Student: The target is the tRNA methyltransferase TrmO from Alphaproteobacteria: MAHPDDPLRPGELRLSPDPGSRNDATLAFIGRIRSAWSPEDCPKNIAEARARATPARLEIDAPYRPALTGLAPGDALILLYWTGRARRDLAIQSPRHKPAPTGTFALRSPARPNPIALGVVRLLSVDQATGLLGIDATDAFDGTPLLDIKPFLPGVDIPPG

The starting antibody Fv, with heavy (HC) and light (LC) chains each numbered sequentially, is: VH: EVQLVESGGGLVQPGGSLRLSCAASGYTFGLNSANWVRQAPGKGLEWVGRILMEIDMIQYSGKFKGRFTISADTSKNTAYLQMNSLRAEDTAVYYCARYEIGYPFSLDVWGQGTLVTVSS VL: DIQMTQSPSSLSASVGDRVTITCRSSQSLISVNGQNRLEWYQQKPGKAPKLLIYKASNLQSGVPSRFSGSGSGTDFTLTISSLQPEDFATYYCFQSFSDPNTFGQGTKVEIK

Modelled complex:
Amino acid sequence: MAHPDDPLRPGELRLSPDPGSRNDATLAFIGRIRSAWSPEDCPKNIAEARARATPARLEIDAPYRPALTGLAPGDALILLYWTGRARRDLAIQSPRHKPAPTGTFALRSPARPNPIALGVVRLLSVDQATGLLGIDATDAFDGTPLLDIKPFLPGVDIPPG
Amino acid sequence: EVQLVESGGGLVQPGGSLRLSCAASGYTFGLNSANWVRQAPGKGLEWVGRILMEIDMIQYSGKFKGRFTISADTSKNTAYLQMNSLRAEDTAVYYCARYEIGYPFSLDVWGQGTLVTVSS
Amino acid sequence: DIQMTQSPSSLSASVGDRVTITCRSSQSLISVNGQNRLEWYQQKPGKAPKLLIYKASNLQSGVPSRFSGSGSGTDFTLTISSLQPEDFATYYCFQSFSDPNTFGQGTKVEIK
């Protein structure tokens, strides 16, 4: 895990001031992801997680449970979740597996100004009264804060061509 | 060959209990749910509930209010329906069906059913 | 709970006839992804139900092309274009949109 006190690797560019110190807006976490994953054992992305066939759950906090109305098993959903353990102050990164420094917005790294992760999942089950949702896969650690749920709309979310 | 086999049906007195089993062979449930559906003699189909056994998520028709409990043993690839406080109107053939969440999003595999008769 | 109402409750028909069965739900079955969560099942006496149609209009693999489904939202139709001897059965619609999932009451198709 890259830490803000770690020295820069060759070609990296630090943002100043640190985006993590800014107060442009506030978030309200709506719940959390429950998964089998920990920092020591986690798939690198949701495609790898799906290949492991290990389903996960969402726990939605009570005030937001009415917002689940209309969701049903079989739905495809966009999840936005908070991966705030990594540093937030790199504009250009030098990942060890990449041949050259790369802009953060050309990467899916959790190390980014706003550590918002995106996963597209299949909804397996819904219990609106308890706020429990079953999902087909996640790449998130157990307890990862959930920011938002949106329907996946192929005609909107997939660019033409 | 993918098969679901129900067992555990029989004759029971009102107020009694039975446990039904649904064993899958030729595949594992995985992300798909095991569903219980019943049919009283001469009547239509009625959804009872389901379990996603890998994450132990269970849903019930409200009609069965605490009398029926769905569970599973993932190591045996088997779902269960525990029926308590049985009444005459619970007399039915009980089917197990899987809901395929990938494709085609339906109850695509059904067992043969097991008959439960509640009679004094 | 979503109520599913089939019409007719029973019908008599001859081999070769076109048969239509309707299913009406008490609320829309269109998912957030734009898919109708409506299925049709066939059941012969003493047998388990068999899937015919999913997502209102998609024919399940292995089901003869004389079966078709149509409709959207709250109104759905199962059509058998030319009834065959093996099609005499009871047909059920089923909503998988909301818990508790519910079946229609069934439509018995009998030989005339």

All structures and outcomes here are computed predictions, with no experiment to confirm them.

What does HC L52F + HC F105W + LC R37H do?

Tutor: Predicted affinity falls sharply. In the starting design, HC Leu52 rests against target Leu124 and Ser125, HC Phe105 against target Gly74 and Arg122, and LC Arg37 forms a salt bridge with target Asp75. Larger rings may crowd these spots, but the candidate has no reliable pose to show which mutation is responsible.

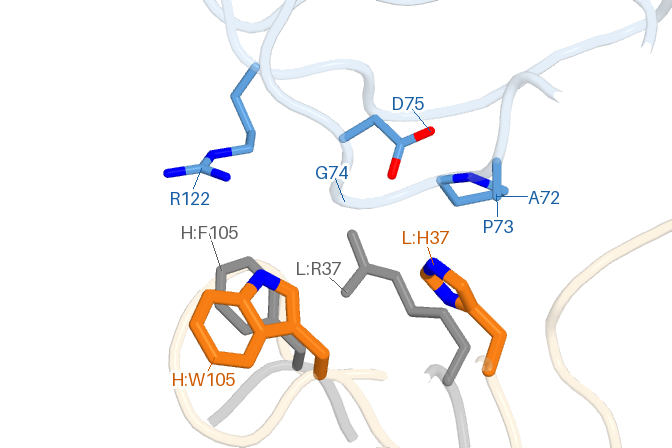
LC R37H and HC F105W near target Gly74, Asp75 and Arg122, with old side chains gray, new ones orange and target residues blue. The close-ups each come from a single predicted structure, whose polar contacts are dashed; the text counts only contacts that most of the models share.

Student: How about HC L31D + HC I101E + LC R37M?

Tutor: It is predicted to be harmless but no help, so the starting design remains the parent sequence. HC Leu31 and Ile101 both touch target Leu124, whereas their acidic replacements make no lasting contact, and LC Met37 gives up the salt bridge. The pose shifts, and new contacts, including HC Ile55 on target Leu124, may compensate.

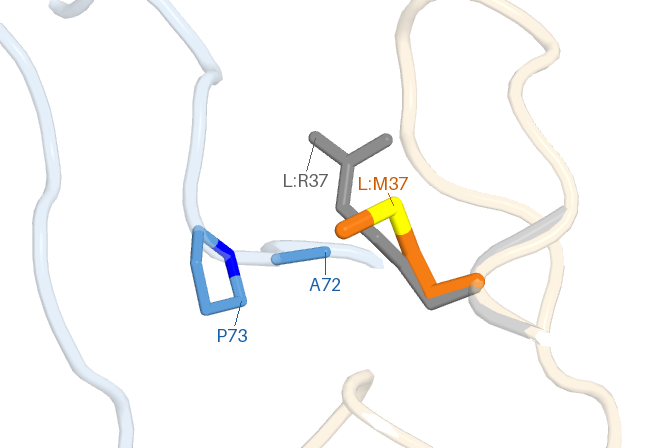
LC R37M near target Ala72 and Pro73, with the old binder laid onto the new pose.

Student: And HC P104G + LC D99I?

Tutor: This candidate is superior by the score and becomes the parent sequence. Direct contacts don't explain it: before and after, HC position 104 makes no stable contact and LC position 99 only grazes target Val126. Elsewhere, LC Ser31 gains a hydrogen bond to target Asp75 and LC Phe97 reaches target Gly70, so the loops may settle differently.

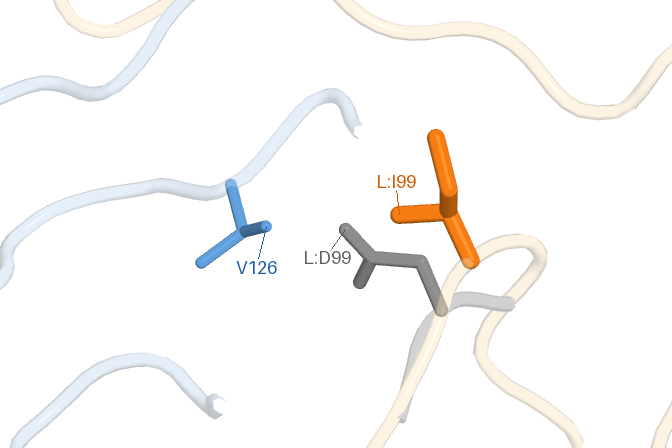
LC D99I beside target Val126.

Student: What happens with HC M57H + HC Q59N + HC I101S?

Tutor: The calculation strongly disfavors it. In the parent sequence, HC Met57 lies against target Ser125, Leu132 and Leu133, HC Gln59 hydrogen-bonds to the backbone of target Val126, and HC Ile101 covers target Pro73, Gly74 and Leu124. No dependable pose emerges, perhaps because more polar or shorter side chains cannot maintain those contacts.

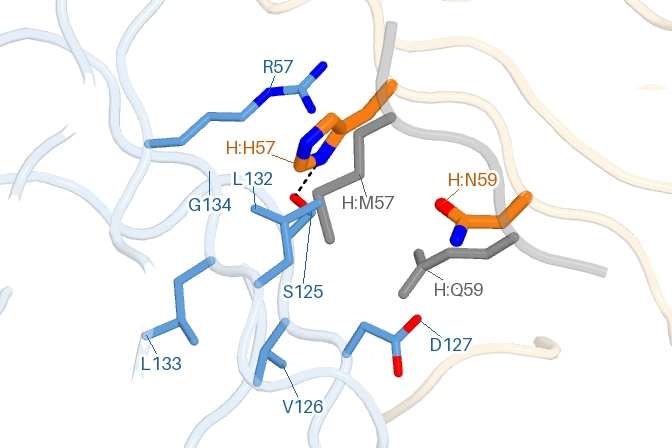
HC M57H and Q59N near target Ser125, Val126 and Leu132.

Student: What of HC I55V + HC I101V + LC S31L + LC N33K?

Tutor: It is expected to reduce affinity greatly, and its placement is uncertain. Both HC mutations trim a packing side chain. In CDR-L1, leucine cannot make the LC Ser31 hydrogen bond to target Asp75, and lysine lacks the amide with which LC Asn33 bonds to the backbone of target Ala76 and Phe152. Any of these could contribute.

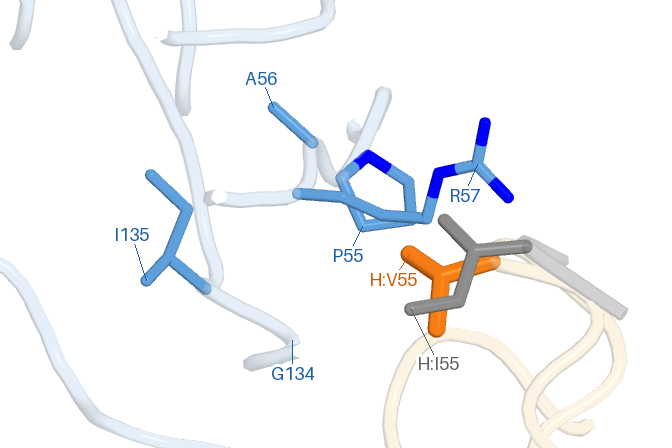
HC I55V near target Pro55, Ala56 and Arg57, with the variant laid onto the earlier pose.

Student: How does HC I101L + LC V32F + LC F97V fare?

Tutor: It is far inferior by the score, with no trustworthy pose. LC Val32 sits among target Gly70, Leu71, Asp75 and Pro151, where phenylalanine may not fit. Shrinking LC Phe97 could also uncover target Gly70 and Ala72. The effect of reshaping HC Ile101 cannot be separated from these.

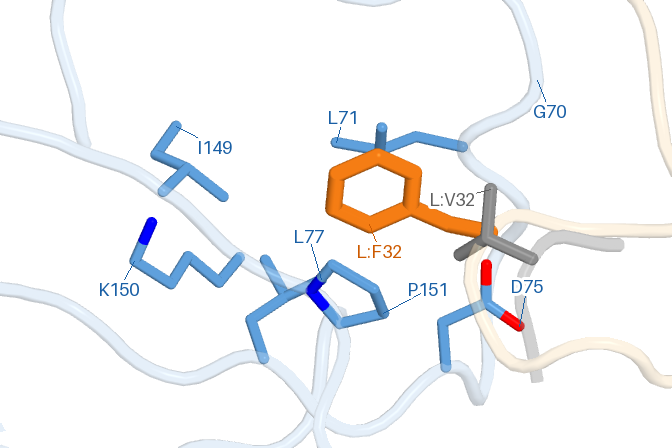
LC V32F among target Gly70, Leu71, Asp75 and Pro151.

Student: And HC M57D + LC N33H?

Tutor: The pair is predicted to be very harmful. Aspartate puts a charge where HC Met57 meets target Leu132 and Leu133, and a histidine ring may not reproduce the hydrogen bonds from LC Asn33 to the target backbone. Without a reliable pose, both explanations are inferences.

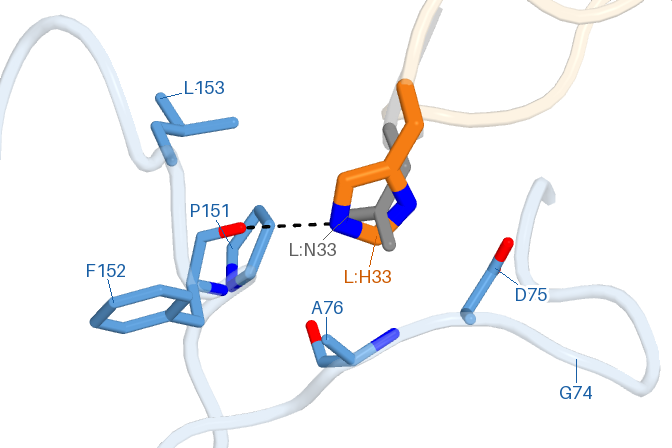
LC N33H near target Asp75, Ala76 and Phe152.

Student: What about HC E54R + HC I55V + LC R37L?

Tutor: Predicted affinity rises sharply, making this the parent sequence. Where HC Glu54 only touches target Pro55, the longer arginine hydrogen-bonds to the backbone of target Ala53 and Asp136 and leans on target Leu124. HC Val55 moves its packing from target residues 55–57 to Leu124 and Gly134, and makes a backbone hydrogen bond to target Arg57, which also gains a salt bridge with HC Asp56.

Meanwhile, LC Leu37 trades its predecessor's salt bridge for contact with target Ala72, and HC Leu31 loses its contacts. A better-seated CDR-H2 plausibly outweighs those losses, though no single mutation can take the credit.

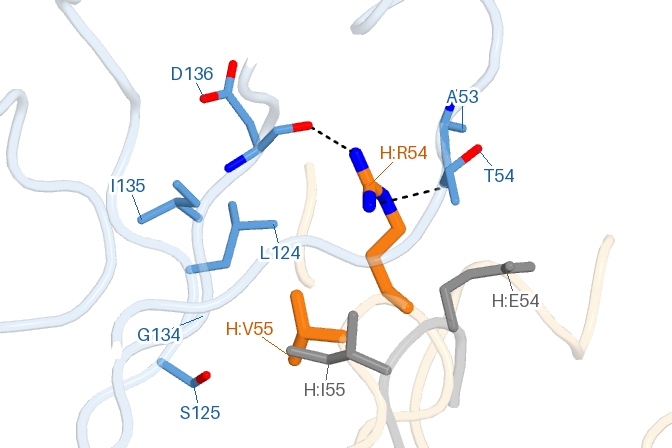
HC I55V and E54R near target Ala53, Leu124, Gly134 and Asp136.

Student: What does HC R54D + HC M57Y + LC V32Y do?

Tutor: It is heavily disfavored by the calculation and cannot be placed with confidence. Aspartate has neither the reach nor the hydrogen-bond donors of HC Arg54. The tyrosines may also be too bulky where HC Met57 meets target Leu132 and LC Val32 meets target Leu71 and Pro151.

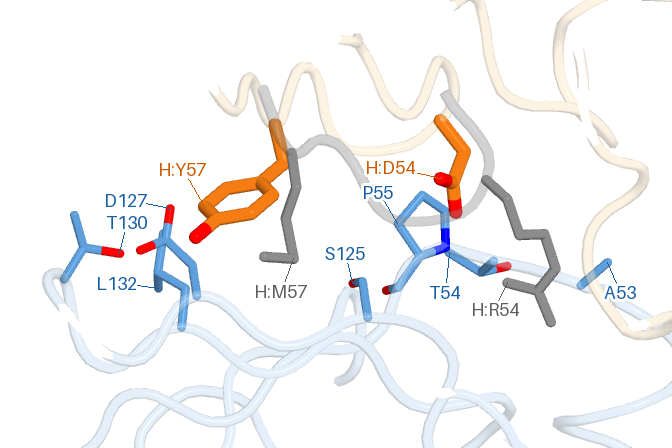
HC M57Y and R54D near target Ala53, Ser125 and Leu132, with the variant laid onto the earlier pose.

Student: And HC F29L + HC G30K + HC E100N + HC I101L?

Tutor: This set is expected to enhance affinity, and all four mutations enter the parent sequence. The contacts offer little explanation. HC positions 29, 30 and 100 have no persistent target contact before or after, and HC Leu101 touches target Leu124 as the isoleucine does. LC Asn33 even loses a backbone hydrogen bond to target Asp75. An indirect effect of loop shape or charge is possible.

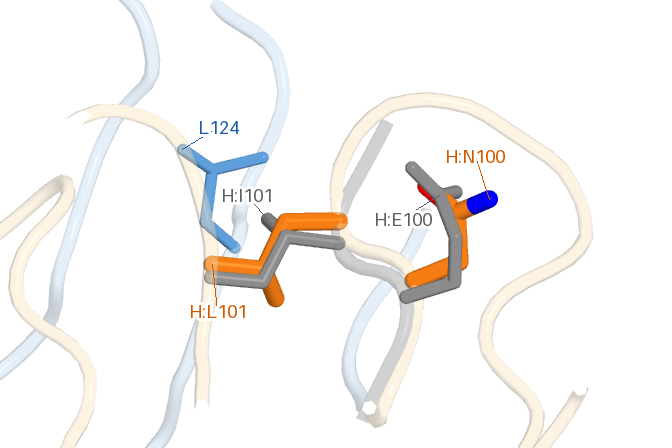
HC I101L and E100N with target Leu124.

Student: How about HC M57T + HC L101K + LC I99G?

Tutor: Predicted affinity falls steeply, and no convincing pose remains. Threonine is shorter than HC Met57, which spans target Arg57, Ser125 and Leu132. Lysine brings charge to the nonpolar contact with target Leu124, and glycine removes the LC Ile99 side chain, which now rests on target Asp127. Each could plausibly loosen the packing.

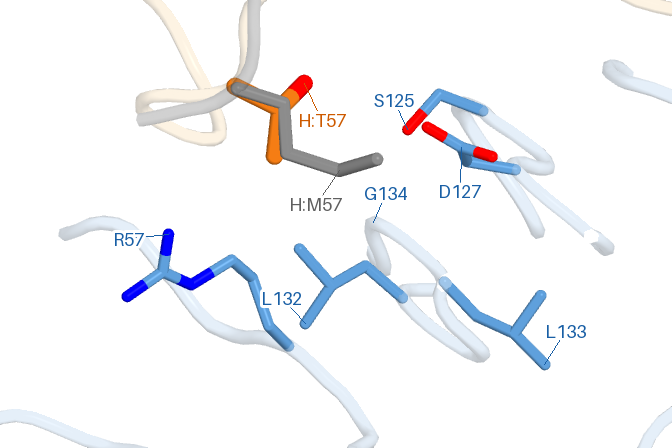
HC M57T near target Arg57, Ser125 and Leu132.

Student: What comes of HC S33P + HC F105D?

Tutor: It is inferior by the score. The HC Phe105 ring covers target Pro73, Gly74 and Leu124, while aspartate finds no hold on that largely nonpolar patch. HC Arg54 also loses target Ala53, and LC Leu37 loses target Ala72. HC position 33 has no stable contact either way, though proline could alter its loop.

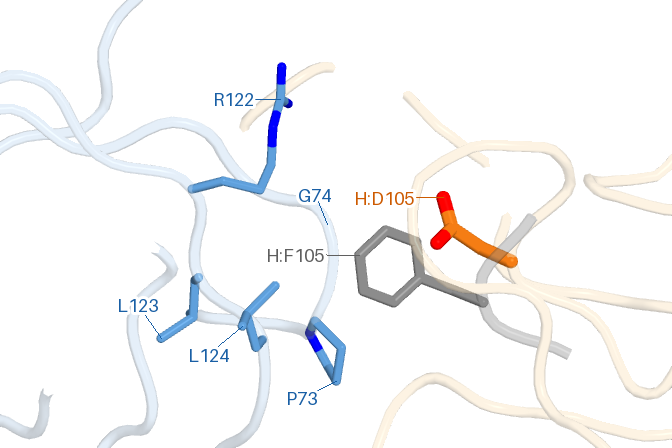
HC F105D near target Pro73, Gly74 and Leu124.

Student: And HC L52I + HC M53L + HC Y103L?

Tutor: Predicted affinity is about level, so the parent sequence stays. With either side chain, HC positions 52 and 53 merely brush target Ser125 and Pro55 respectively, and HC position 103 makes no lasting contact. There seems to be little packing to lose.

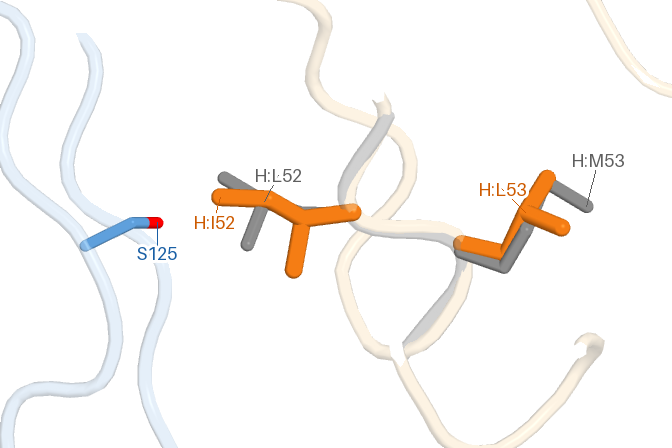
HC L52I and M53L with target Ser125.

Student: What about HC L52T + HC R54A + HC Y99S + LC N33Q?

Tutor: That combination is predicted to be very harmful, and its pose is unresolved. Alanine removes the HC Arg54 side chain that bonds to target Ala53 and Asp136, and serine removes the HC Tyr99 ring from target Pro73. Glutamine lengthens LC Asn33 at another hydrogen-bonding site. The cost may be shared among them.

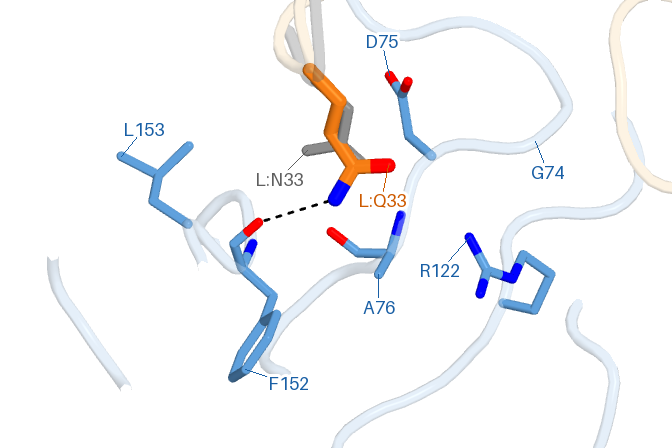
LC N33Q near target Asp75, Ala76 and Phe152.

Student: What does HC L52I + HC M53L do with HC Tyr103 left in place?

Tutor: The calculation neither favors nor disfavors it, and it is not carried forward. Both residues still only skim the target, which suggests that these positions tolerate similar hydrophobic side chains.

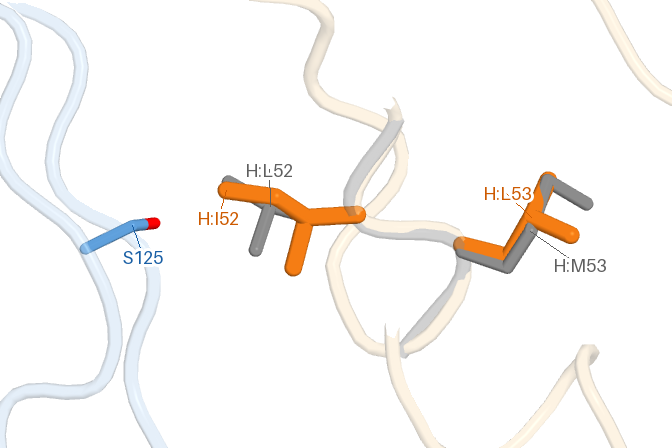
HC L52I and M53L beside target Ser125.

Student: And HC R54K + HC D56E + LC L37I?

Tutor: These are predicted to be harmless, without gain, so the parent sequence holds. HC Lys54 keeps contact with target Leu124 but drops arginine's hydrogen bonds, suggesting that those are not essential. HC Glu56 preserves the salt bridge to target Arg57, and LC Ile37 lightly touches target Ala72 and Pro73. HC Leu52 gains packing against target Ser125, which may offset the losses.

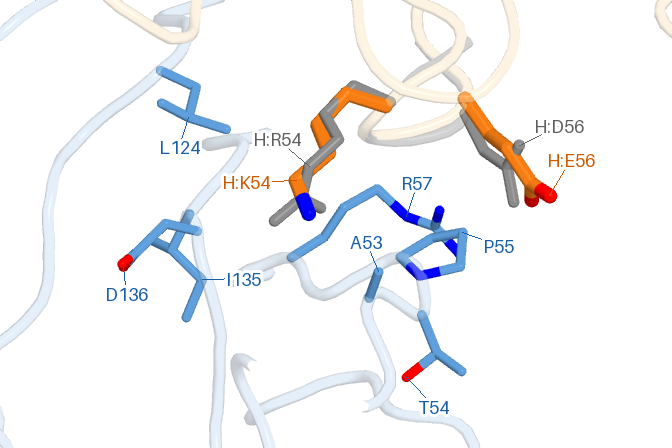
HC R54K and D56E near target Pro55, Arg57, Leu124 and Asp136.

Student: How does HC V55I + LC N33Q fare?

Tutor: It is expected to reduce affinity. HC Ile55 still meets target Leu124 and Gly134 but loses the backbone hydrogen bond to target Arg57, while HC Gln59 switches its bond from target Val126 to Ser125. LC Gln33 keeps the bonds to target Ala76 and Phe152. The extra bulk may nudge CDR-H2 out of place, though the glutamine cannot be ruled out.

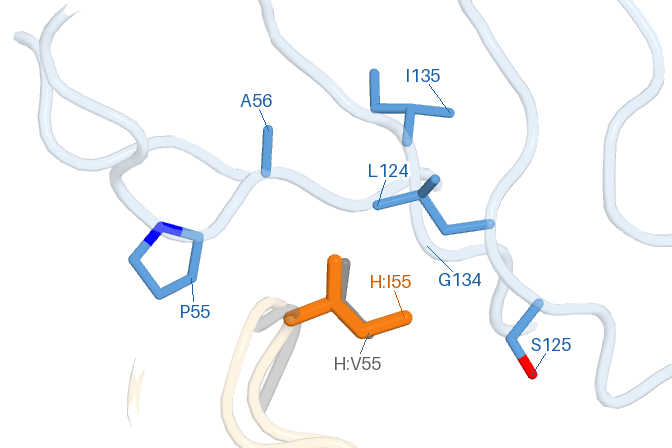
HC V55I near target Pro55, Leu124 and Gly134.

Student: Which design is best overall?

Tutor: The one carrying HC F29L + G30K + E54R + I55V + E100N + I101L + P104G and LC R37L + D99I. It is far superior to the start by the score, and its interface is confidently predicted.

Its sequence is: VH: EVQLVESGGGLVQPGGSLRLSCAASGYTLKLNSANWVRQAPGKGLEWVGRILMRVDMIQYSGKFKGRFTISADTSKNTAYLQMNSLRAEDTAVYYCARYNLGYGFSLDVWGQGTLVTVSS VL: DIQMTQSPSSLSASVGDRVTITCRSSQSLISVNGQNLLEWYQQKPGKAPKLLIYKASNLQSGVPSRFSGSGSGTDFTLTISSLQPEDFATYYCFQSFSIPNTFGQGTKVEIK

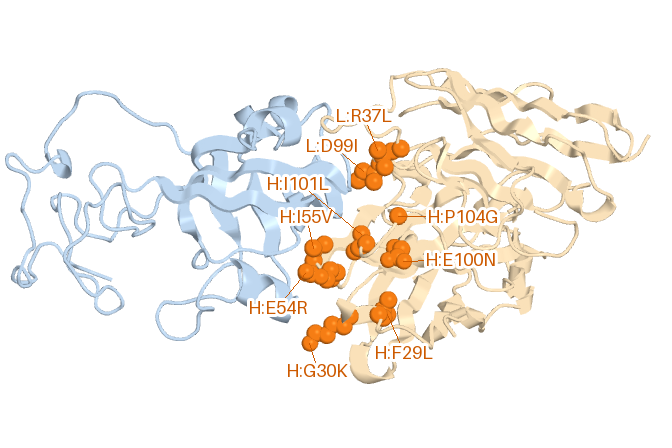
The final complex, with the target pale blue, the binder pale orange and side chains that differ from the start as orange spheres.

Student: What does this target want from a binder?

Tutor: The predictions favor nonpolar cover over target Pro73, Gly74 and Leu124, supplied by HC Tyr99, Leu101 and Phe105. In CDR-H2 they favor a long positive residue at HC 54, a compact valine at HC 55, an acid at HC 56 facing target Arg57, methionine at HC 57 beside target Leu132, and HC Gln59 reaching the target backbone.

Around target Asp75, they favor small residues: LC Ser31 and Asn33 for hydrogen bonds and LC Val32 for packing. Hydrophobic LC Leu37 and Phe97 cover target Ala72, and LC Ile99 lies against target Asp127.

Because the mutations come in groups, the warnings are tentative. The predictions argue against aromatic rings at LC 32, larger replacements for LC Asn33, short side chains at HC 54, polar or aromatic replacements for HC Met57, and an acid in place of HC Phe105.